The surface this nanobody covers on molybdenum cofactor guanylyltransferase, from a Myxococcales bacterium, centres on a helix that carries both acidic and basic side chains. Beside it lie a loop of proline and alanines, a short strand and a small hydrophobic patch.

The target sequence: MWVGIFIGGQSRRMGGFPKGLLEAPDGRRIIERVIDEAERALPAASIRLIGEHPAYGFLGLPQIADDPPGIGPLGGFLAALSAARDSAVQRLVILSCDLPYVGGPLIRRLAEFAPEAPAVAPVDAARGGGEARWQPFFGHYRVEPSLVAASALHASGRRSLQGLFANLEDAVELPLGDEERAQLRDWDSPLDRQS

The starting nanobody, our first reference: QVQLVESGGGLVQPGGSLRLSCAASGFPNGLRLMGWFRQDPGKEREFVAALYWADGGTAYADSVKGRFTISRDNAKNTLYLQMNNPKPEDTAVYYCARVQGVGPRLSESDVLYWGQGTQVTVSS

Computed backbone of the complex, before any changes:
Amino acid sequence: MWVGIFIGGQSRRMGGFPKGLLEAPDGRRIIERVIDEAERALPAASIRLIGEHPAYGFLGLPQIADDPPGIGPLGGFLAALSAARDSAVQRLVILSCDLPYVGGPLIRRLAEFAPEAPAVAPVDAARGGGEARWQPFFGHYRVEPSLVAASALHASGRRSLQGLFANLEDAVELPLGDEERAQLRDWDSPLDRQS
Amino acid sequence: QVQLVESGGGLVQPGGSLRLSCAASGFPNGLRLMGWFRQDPGKEREFVAALYWADGGTAYADSVKGRFTISRDNAKNTLYLQMNNPKPEDTAVYYCARVQGVGPRLSESDVLYWGQGTQVTVSS
Repeated sequence: MWVGIFIGGQSRRMGGFPKGLLEAPDGRRIIERVIDEAERALPAASIRLIGEHPAYGFLGLPQIADDPPGIGPLGGFLAALSAARDSAVQRLVILSCDLPYVGGPLIRRLAEFAPEAPAVAPVDAARGGGEARWQPFFGHYRVEPSLVAASALHASGRRSLQGLFANLEDAVELPLGDEERAQLRDWDSPLDRQS
Repeated sequence: QVQLVESGGGLVQPGGSLRLSCAASGFPNGLRLMGWFRQDPGKEREFVAALYWADGGTAYADSVKGRFTISRDNAKNTLYLQMNNPKPEDTAVYYCARVQGVGPRLSESDVLYWGQGTQVTVSS
């Protein structure tokens, strides 16, 4: 099994700053906390960074470049799933690098829930009449069916990872209690932290 | 299986020196942040020193700065603590640790894996 920590993408509210490098008041970098909780949950798993950025070089972990580049997060998913397949890895847990509150027990639940499903992820409840949304950056993926679905999404010219779950008809929602939902919150913008 | 095995503890005279070693094995993602902690009987384990494995960056508790040096041998996956000019108050069980997180203060709750410990006794 691999754990892929997604470091791609930019936060417009953060001016493009790599969110995984934000430090809490206790001095911890968010990505280091995510790595540590993943190791606690899955001590035998190999960890990869999904995306490339020189600022993460200090971690000493392999980085997987987007392939194809320039198609948003789908390029990272395709590259990670392809690399896992080429290494004969059958299961991939994908985590956001921006999970400042995540605990190892929740990561373990993600990895163990519905083991026959092609993908497992939480779904955010609809807000203000909007649609319920899958959380692809806290997901457990079987490599082959997910690579097929992601490749089909790309071939159709679509980029949204919500479309990935549409192509994975047997994907299973990870049910979350209130405390577990709180663990998946990200940091506010730097201006909010200063106030 | 993840293992941390300390060695090199023992009796040392004040003003002398002692070198602790910690052999690490079974870490699929490398050693990343490694440290030494120590414990007096009946007390919590306290931070002594830490080292970032990739770039060699170090941090020390104020009580040991200038006297203790943390170092590593990448080829042997071994962490060291060089204890120079030890004092009677440095008497403790010393633990090698694979540490989580980063920051100006590390505590027992920041440790992912512990070694078995090695006794250091500084004679009075």

Every structure and effect described here comes from a computer model's assessment of the interface, and none is measured. Each trial mutates the reference, meaning the best binder so far. Residues are numbered sequentially along each chain, without an antibody numbering scheme.

Trial 1. If Arg32→Lys, Asp110→Gln, Leu112→Trp and Tyr113→Phe go into the binder, is the modelled complex more or less stable?

Prediction: Less stable. One mutation lies in CDR1 and three in CDR3, the first and third binding loops. Neither the starting design nor this variant can be placed reliably on the target, so there are no contacts to explain the decline.

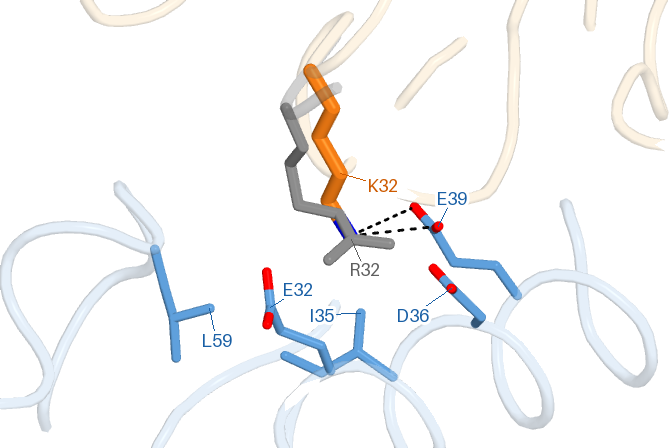
Arg32→Lys near target Asp36, Glu39 and Leu59, with the old side chain gray, the new one orange and target residues blue. The close-ups each come from a single predicted structure, whose polar contacts are dashed; the text counts only contacts that most of the models share.

Trial 2. Compared with the reference, does the version with Leu33→Asn, Ala54→Pro, Gln100→Gly and Pro104→Gly have improved predicted binding?

Prediction: Yes, it improves greatly, and this becomes the reference. The binder now takes up a well-defined position. Yet its Asn33 in CDR1, Pro54 in CDR2 and Gly104 in CDR3 make no lasting contact, and Gly100 only grazes target Asp36. The mutations may work through loop shape, with glycines freeing CDR3 and proline stiffening CDR2, but none can be credited individually.

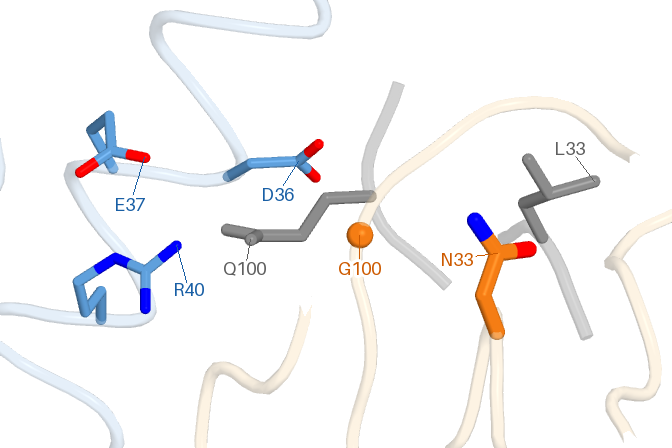
Gln100→Gly and Leu33→Asn, with target Asp36, Glu37 and Arg40.

Trial 3. Does the variant with Gly26→Phe, Gly100→Asn, Leu112→Asp and Tyr113→Met retain less predicted affinity than the reference?

Prediction: Yes, far less. In the reference, binder Leu112 rests against Asp36 and Arg40 of the target helix, and binder Tyr113 against target Pro43. The two glycines lightly brush the target, Gly26 at its Pro43 and Ala44. Enlarging both glycines while putting an acid beside target Asp36 could cause crowding and repulsion, and the variant has no dependable placement.

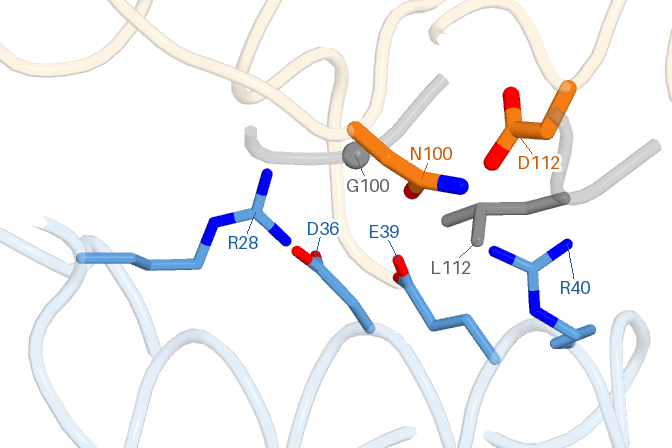
Leu112→Asp and Gly100→Asn, with target Arg28, Asp36, Glu39 and Arg40.

Trial 4. With Leu112→Arg alone in CDR3, should we expect a more or less stable complex?

Prediction: Much less stable. The arginine forms a salt bridge with target Asp36, but it also lies against the positive target Arg40, which leucine touches without any conflict of charge. The binder shifts: its Asn29 and Arg32 bond to target Glu39 and its Trp53 meets target Glu32, while its Val2 leaves target Pro43 and Ala44 and its Pro28 leaves target Ser46. The new interactions apparently cannot pay for the repulsion and lost packing.

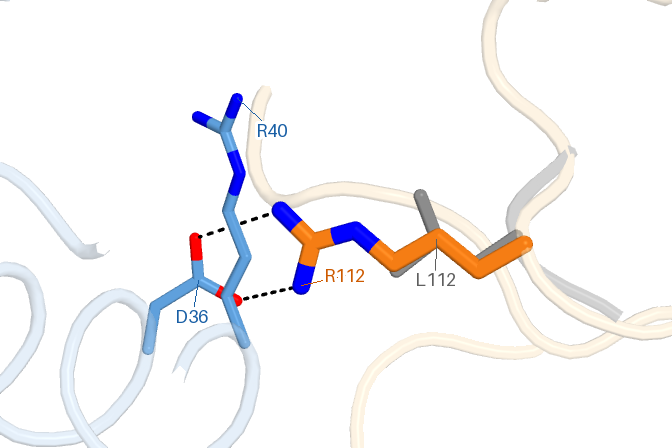
Leu112→Arg beside target Asp36 and Arg40, with the old binder laid onto the new pose.

Trial 5. Can you tell whether Gly26→Pro, Pro28→Phe, Asn29→Asp and Tyr113→Glu improve computed binding over the reference?

Prediction: No, it declines sharply. In the reference CDR1, Pro28 nestles against target Ala44, Ala45 and Ser46, while Asn29 hydrogen bonds to the backbone of target Ala45 and Ile47. Aspartate lacks asparagine's hydrogen bond donor, and phenylalanine is much bulkier than proline. Either could explain why the binder no longer settles in place, as could the other two mutations beside target Pro43.

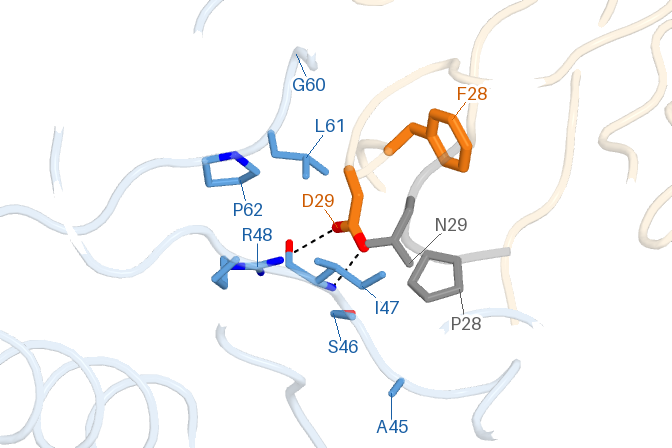
Asn29→Asp and Pro28→Phe, with target Ala45, Ser46, Ile47 and Leu61.

Trial 6. Is the variant with Val99→Ile and Ser109→Asp expected to hold less affinity than the reference?

Prediction: Yes, much less. Binder Ser109 makes a backbone hydrogen bond with target Arg40, whereas aspartate hardly reaches that residue despite its opposite charge. Binder Val2 also loses target Ala44, and binder Trp53 loses target Leu59. Position 99 has no steady contact either way, and its share of the loss is unknown.

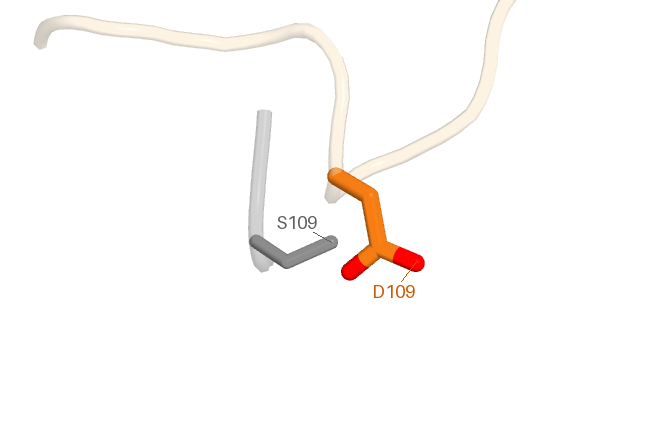
Ser109→Asp, with no target residue close enough to be drawn.

Trial 7. If Leu112→Met goes into the binder, does the modelled complex gain or lose stability?

Prediction: It loses stability. Methionine keeps the packing on target Asp36 and Arg40 and adds target Glu39, but the backbone hydrogen bond from binder Gly101 to target Asp36 disappears. The shorter, branched leucine may seat CDR3 better, even though it touches less of the helix.

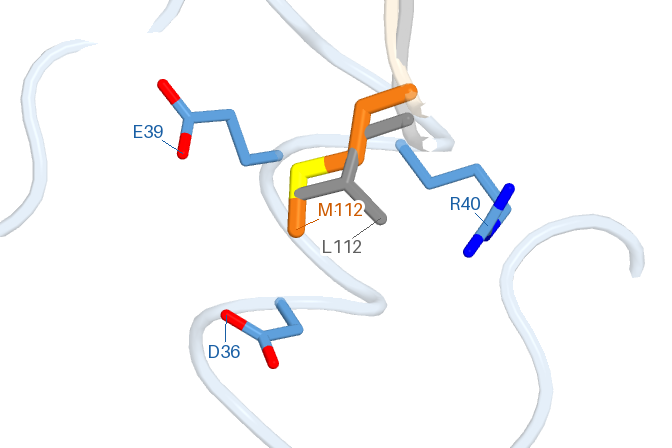
Leu112→Met, with target Asp36, Glu39 and Arg40.

Trial 8. Set beside the reference, does the Asn29→Met version show improved predicted binding?

Prediction: No, it falls steeply. Besides bonding to the target backbone, this CDR1 asparagine lies against Ser46 and Ile47 of the target strand. Methionine is longer and has no amide to make those bonds. This one mutation leaves the binder's position uncertain, suggesting that Asn29 is an anchor.

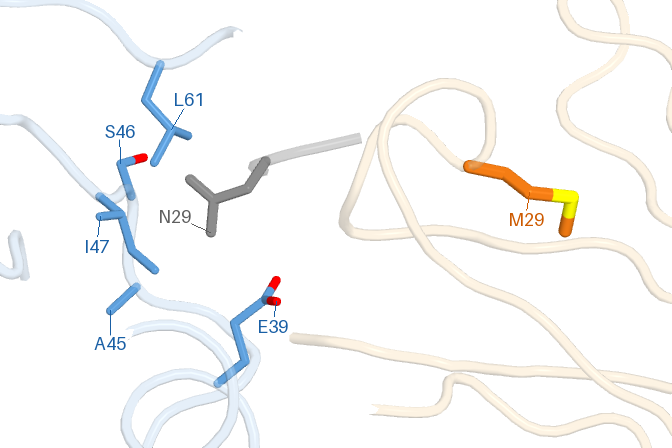
Asn29→Met near target Ala45, Ser46 and Ile47, with the variant laid onto the earlier design's pose.

Trial 9. Does the Gly101→Arg variant keep less computed affinity than the reference?

Prediction: Yes, far less. Gly101 in CDR3 makes a backbone hydrogen bond with target Asp36, and with arginine there the model finds no convincing arrangement. Although Asp36 is acidic, target Arg28 is nearby, so a long positive side chain may meet repulsion.

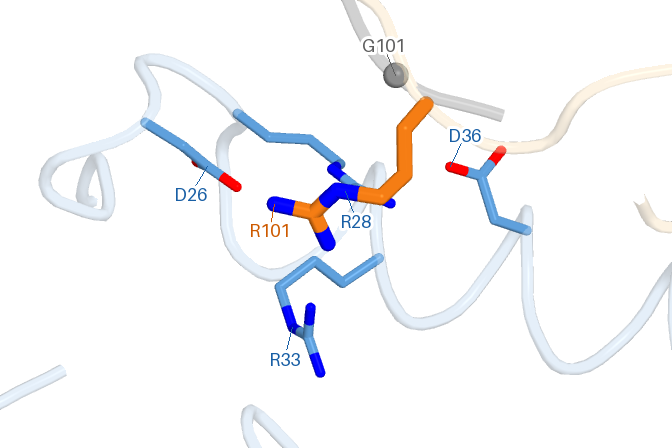
Gly101→Arg near target Asp26, Arg28, Arg33 and Asp36, with the variant laid onto the earlier design's pose.

Trial 10. If the binder takes Trp53→His, Gly101→Tyr, Val111→Ala and Leu112→His, is the computed complex more or less stable?

Prediction: Less stable. In CDR2, His53 trades tryptophan's packing on target Leu59 and Gly60 for a hydrogen bond to the Leu59 backbone. Binder Tyr101 keeps the bond to target Asp36 and leans on target Arg28, so a large residue can fit here, and binder His112 keeps leucine's partners. Binder Asn29 gains a bond to target Glu39, and binder Pro54 meets target Phe58. However, binder positions 109 and 111 both lose their backbone hydrogen bonds to target Arg40, which may outweigh those gains.

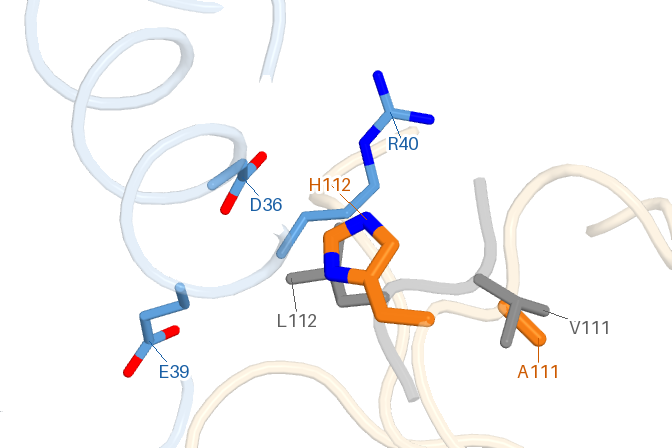
Leu112→His and Val111→Ala, with target Asp36, Glu39 and Arg40.

Trial 11. Relative to the reference, do Val99→Ile and Arg105→Asn improve modelled binding?

Prediction: No, it declines greatly. Neither CDR3 position touches the target consistently, before or after. The pair adds a little bulk and removes a positive charge, but the contacts do not explain the result.

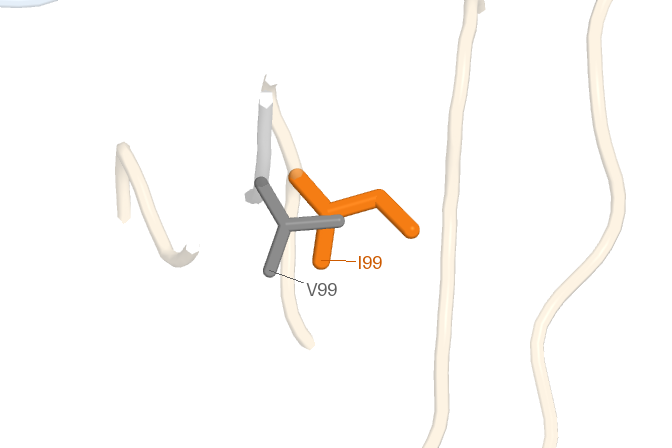
Val99→Ile, with no target residue near enough to be shown.

Trial 12. Does the Asn29→Tyr variant retain less predicted affinity than the reference?

Prediction: Yes, much less. As with methionine, the binder has no clear position. Tyrosine can hydrogen bond, but its hydroxyl sits at the far end of a large ring. The backbone of target Ala45 and Ile47 seems to call for a polar group at asparagine's short reach.

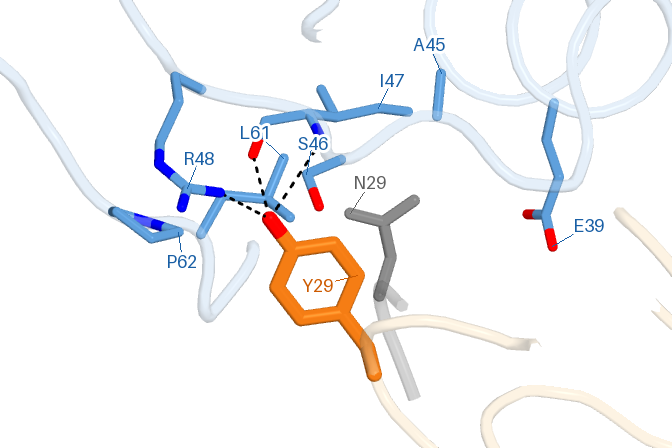
Asn29→Tyr, with target Glu39, Ala45, Ser46 and Ile47.

Trial 13. If Gly103→Arg goes into the binder, is the modelled complex more or less stable?

Prediction: More stable, and this becomes the reference. Neither glycine nor arginine makes a lasting contact from this CDR3 position, but the neighbouring binder Val102 now reaches target Asp26 as well as target Arg28. Replacing a flexible glycine may favor a loop shape that presents the valine better.

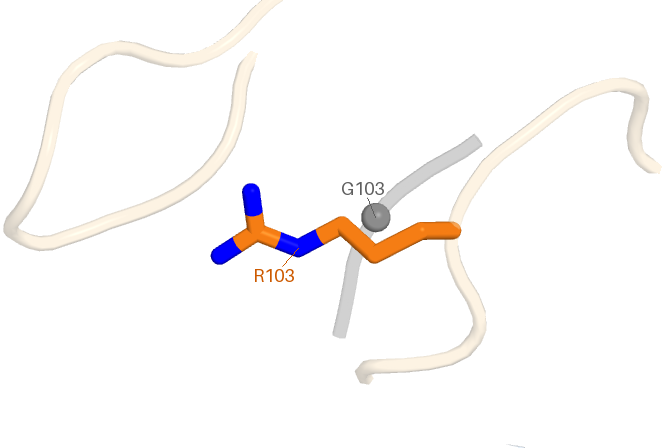
Gly103→Arg, with no target residue close enough to be drawn.

Trial 14. Compared with this reference, does the version with Gly100→His and Val102→Asp have improved predicted binding?

Prediction: No, it drops sharply. Binder His100 presses on target Asp36 and hydrogen bonds to target Glu37. Binder Asp102, however, gives up valine's packing and only skims target Asp26, perhaps because the two acids repel. Binder Val2 also leaves target Pro43 and Ala44, and binder Ser109 loses its bond to target Arg40. Either mutation could be responsible.

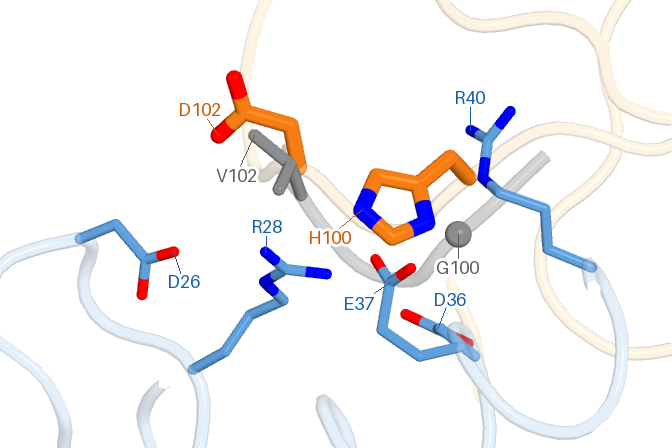
Gly100→His and Val102→Asp, with target Asp26, Arg28, Asp36 and Glu37.

Trial 15. Is the variant with Arg98→Lys and Val99→Ile expected to hold less affinity than the reference?

Prediction: No, it holds more, and it becomes the reference. Lys98 in CDR3 preserves arginine's salt bridge with target Glu39, and binder Asn29 gains a hydrogen bond to that same glutamate. Lysine's smaller charged group may leave room for both partners. Binder Ile99 still has no steady contact and also appears in two losing pairs, but neither mutation is tested alone, so the credit stays shared.

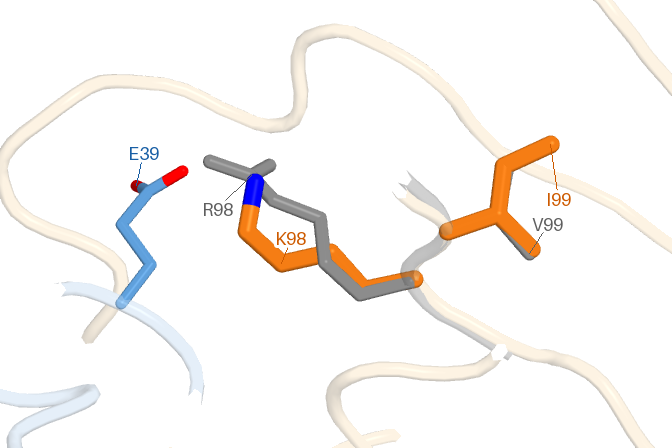
Arg98→Lys and Val99→Ile, with target Glu39.

Trial 16. With Gly100→Leu, Arg105→Asn, Ser107→Asn and Leu112→Arg in CDR3, should we expect a more or less stable complex?

Prediction: Much less stable. The binder can no longer be placed with confidence. Its positions 105 and 107 have no regular partners in the reference, whereas Gly100 and Leu112 both meet target Asp36. Arginine at 112 is damaging by itself, and bulk at 100 may add to the harm.

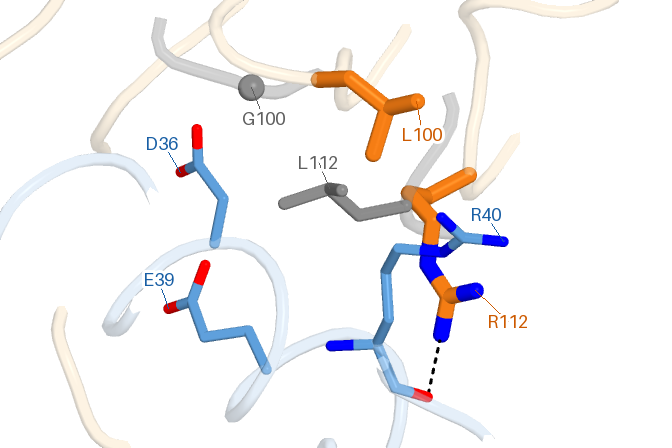
Leu112→Arg and Gly100→Leu, with target Asp36, Glu39 and Arg40.

Trial 17. Can you tell whether Arg32→Val improves computed binding over the reference?

Prediction: No, it declines greatly. Arg32 in CDR1 hydrogen bonds to the backbone of target Leu59, which a short, nonpolar valine side chain cannot do. Binder Trp53 picks up target Glu32 and Phe58, but binder Val2, Asn29 and Ser109 lose their respective contacts with target Ala44, Glu39 and Arg40. Binder Arg103 also comes near the like charge of target Arg29. Arg32 therefore seems to help orient the whole binder.

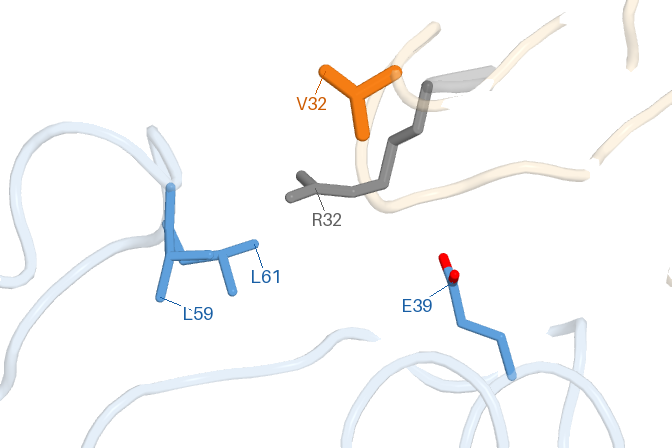
Arg32→Val, with target Glu39, Leu59 and Leu61.

The best design overall is that of trial 15, which carries Leu33→Asn, Ala54→Pro, Arg98→Lys, Val99→Ile, Gln100→Gly, Gly103→Arg and Pro104→Gly. It is predicted to bind far better than the start, through a confidently modelled interface.

Its sequence: QVQLVESGGGLVQPGGSLRLSCAASGFPNGLRNMGWFRQDPGKEREFVAALYWPDGGTAYADSVKGRFTISRDNAKNTLYLQMNNPKPEDTAVYYCAKIGGVRGRLSESDVLYWGQGTQVTVSS

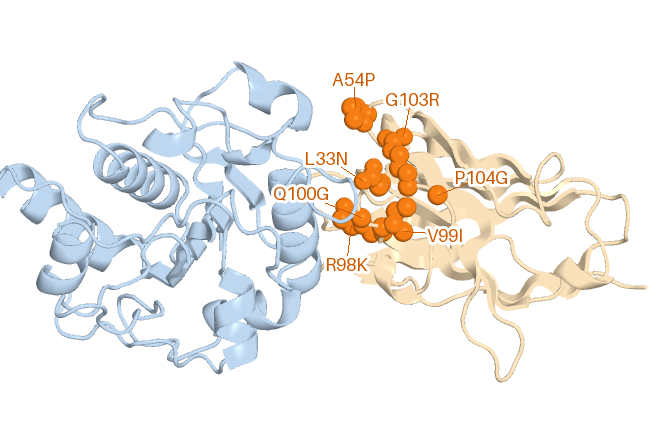
The whole final complex, with the target pale blue, the binder pale orange and side chains that differ from the start as orange spheres.

What, then, does this target want from a binder? In CDR1, the predictions favor a compact Pro28 against the target's loop and strand, the short amide of Asn29 bonding to target Ala45, Ile47 and Glu39, and the long Arg32 reaching the backbone of target Leu59. Nonpolar packing surrounds these, with binder Trp53 on target Leu59, and the binder's framework Val2 and CDR3 Tyr113 on target Pro43.

Along the helix, they favor binder Lys98 paired with target Glu39, an uncharged Leu112 across target Asp36 and Arg40, and backbone hydrogen bonds from binder Gly101, Ser109 and Val111 to those same two residues. A tiny Gly100 and a nonpolar Val102 accompany the best results, and binder residues with no steady contact, such as Arg103, can still help.

The predictions discourage larger side chains at binder position 29, valine at 32, and arginine at 101 or 112. Acids at 102, 109 and 112 also fare poorly, though only tested alongside other mutations. Where a target's opposite charges sit this close together, a side chain that attracts one can repel its neighbour, and a new contact may cost more than it brings.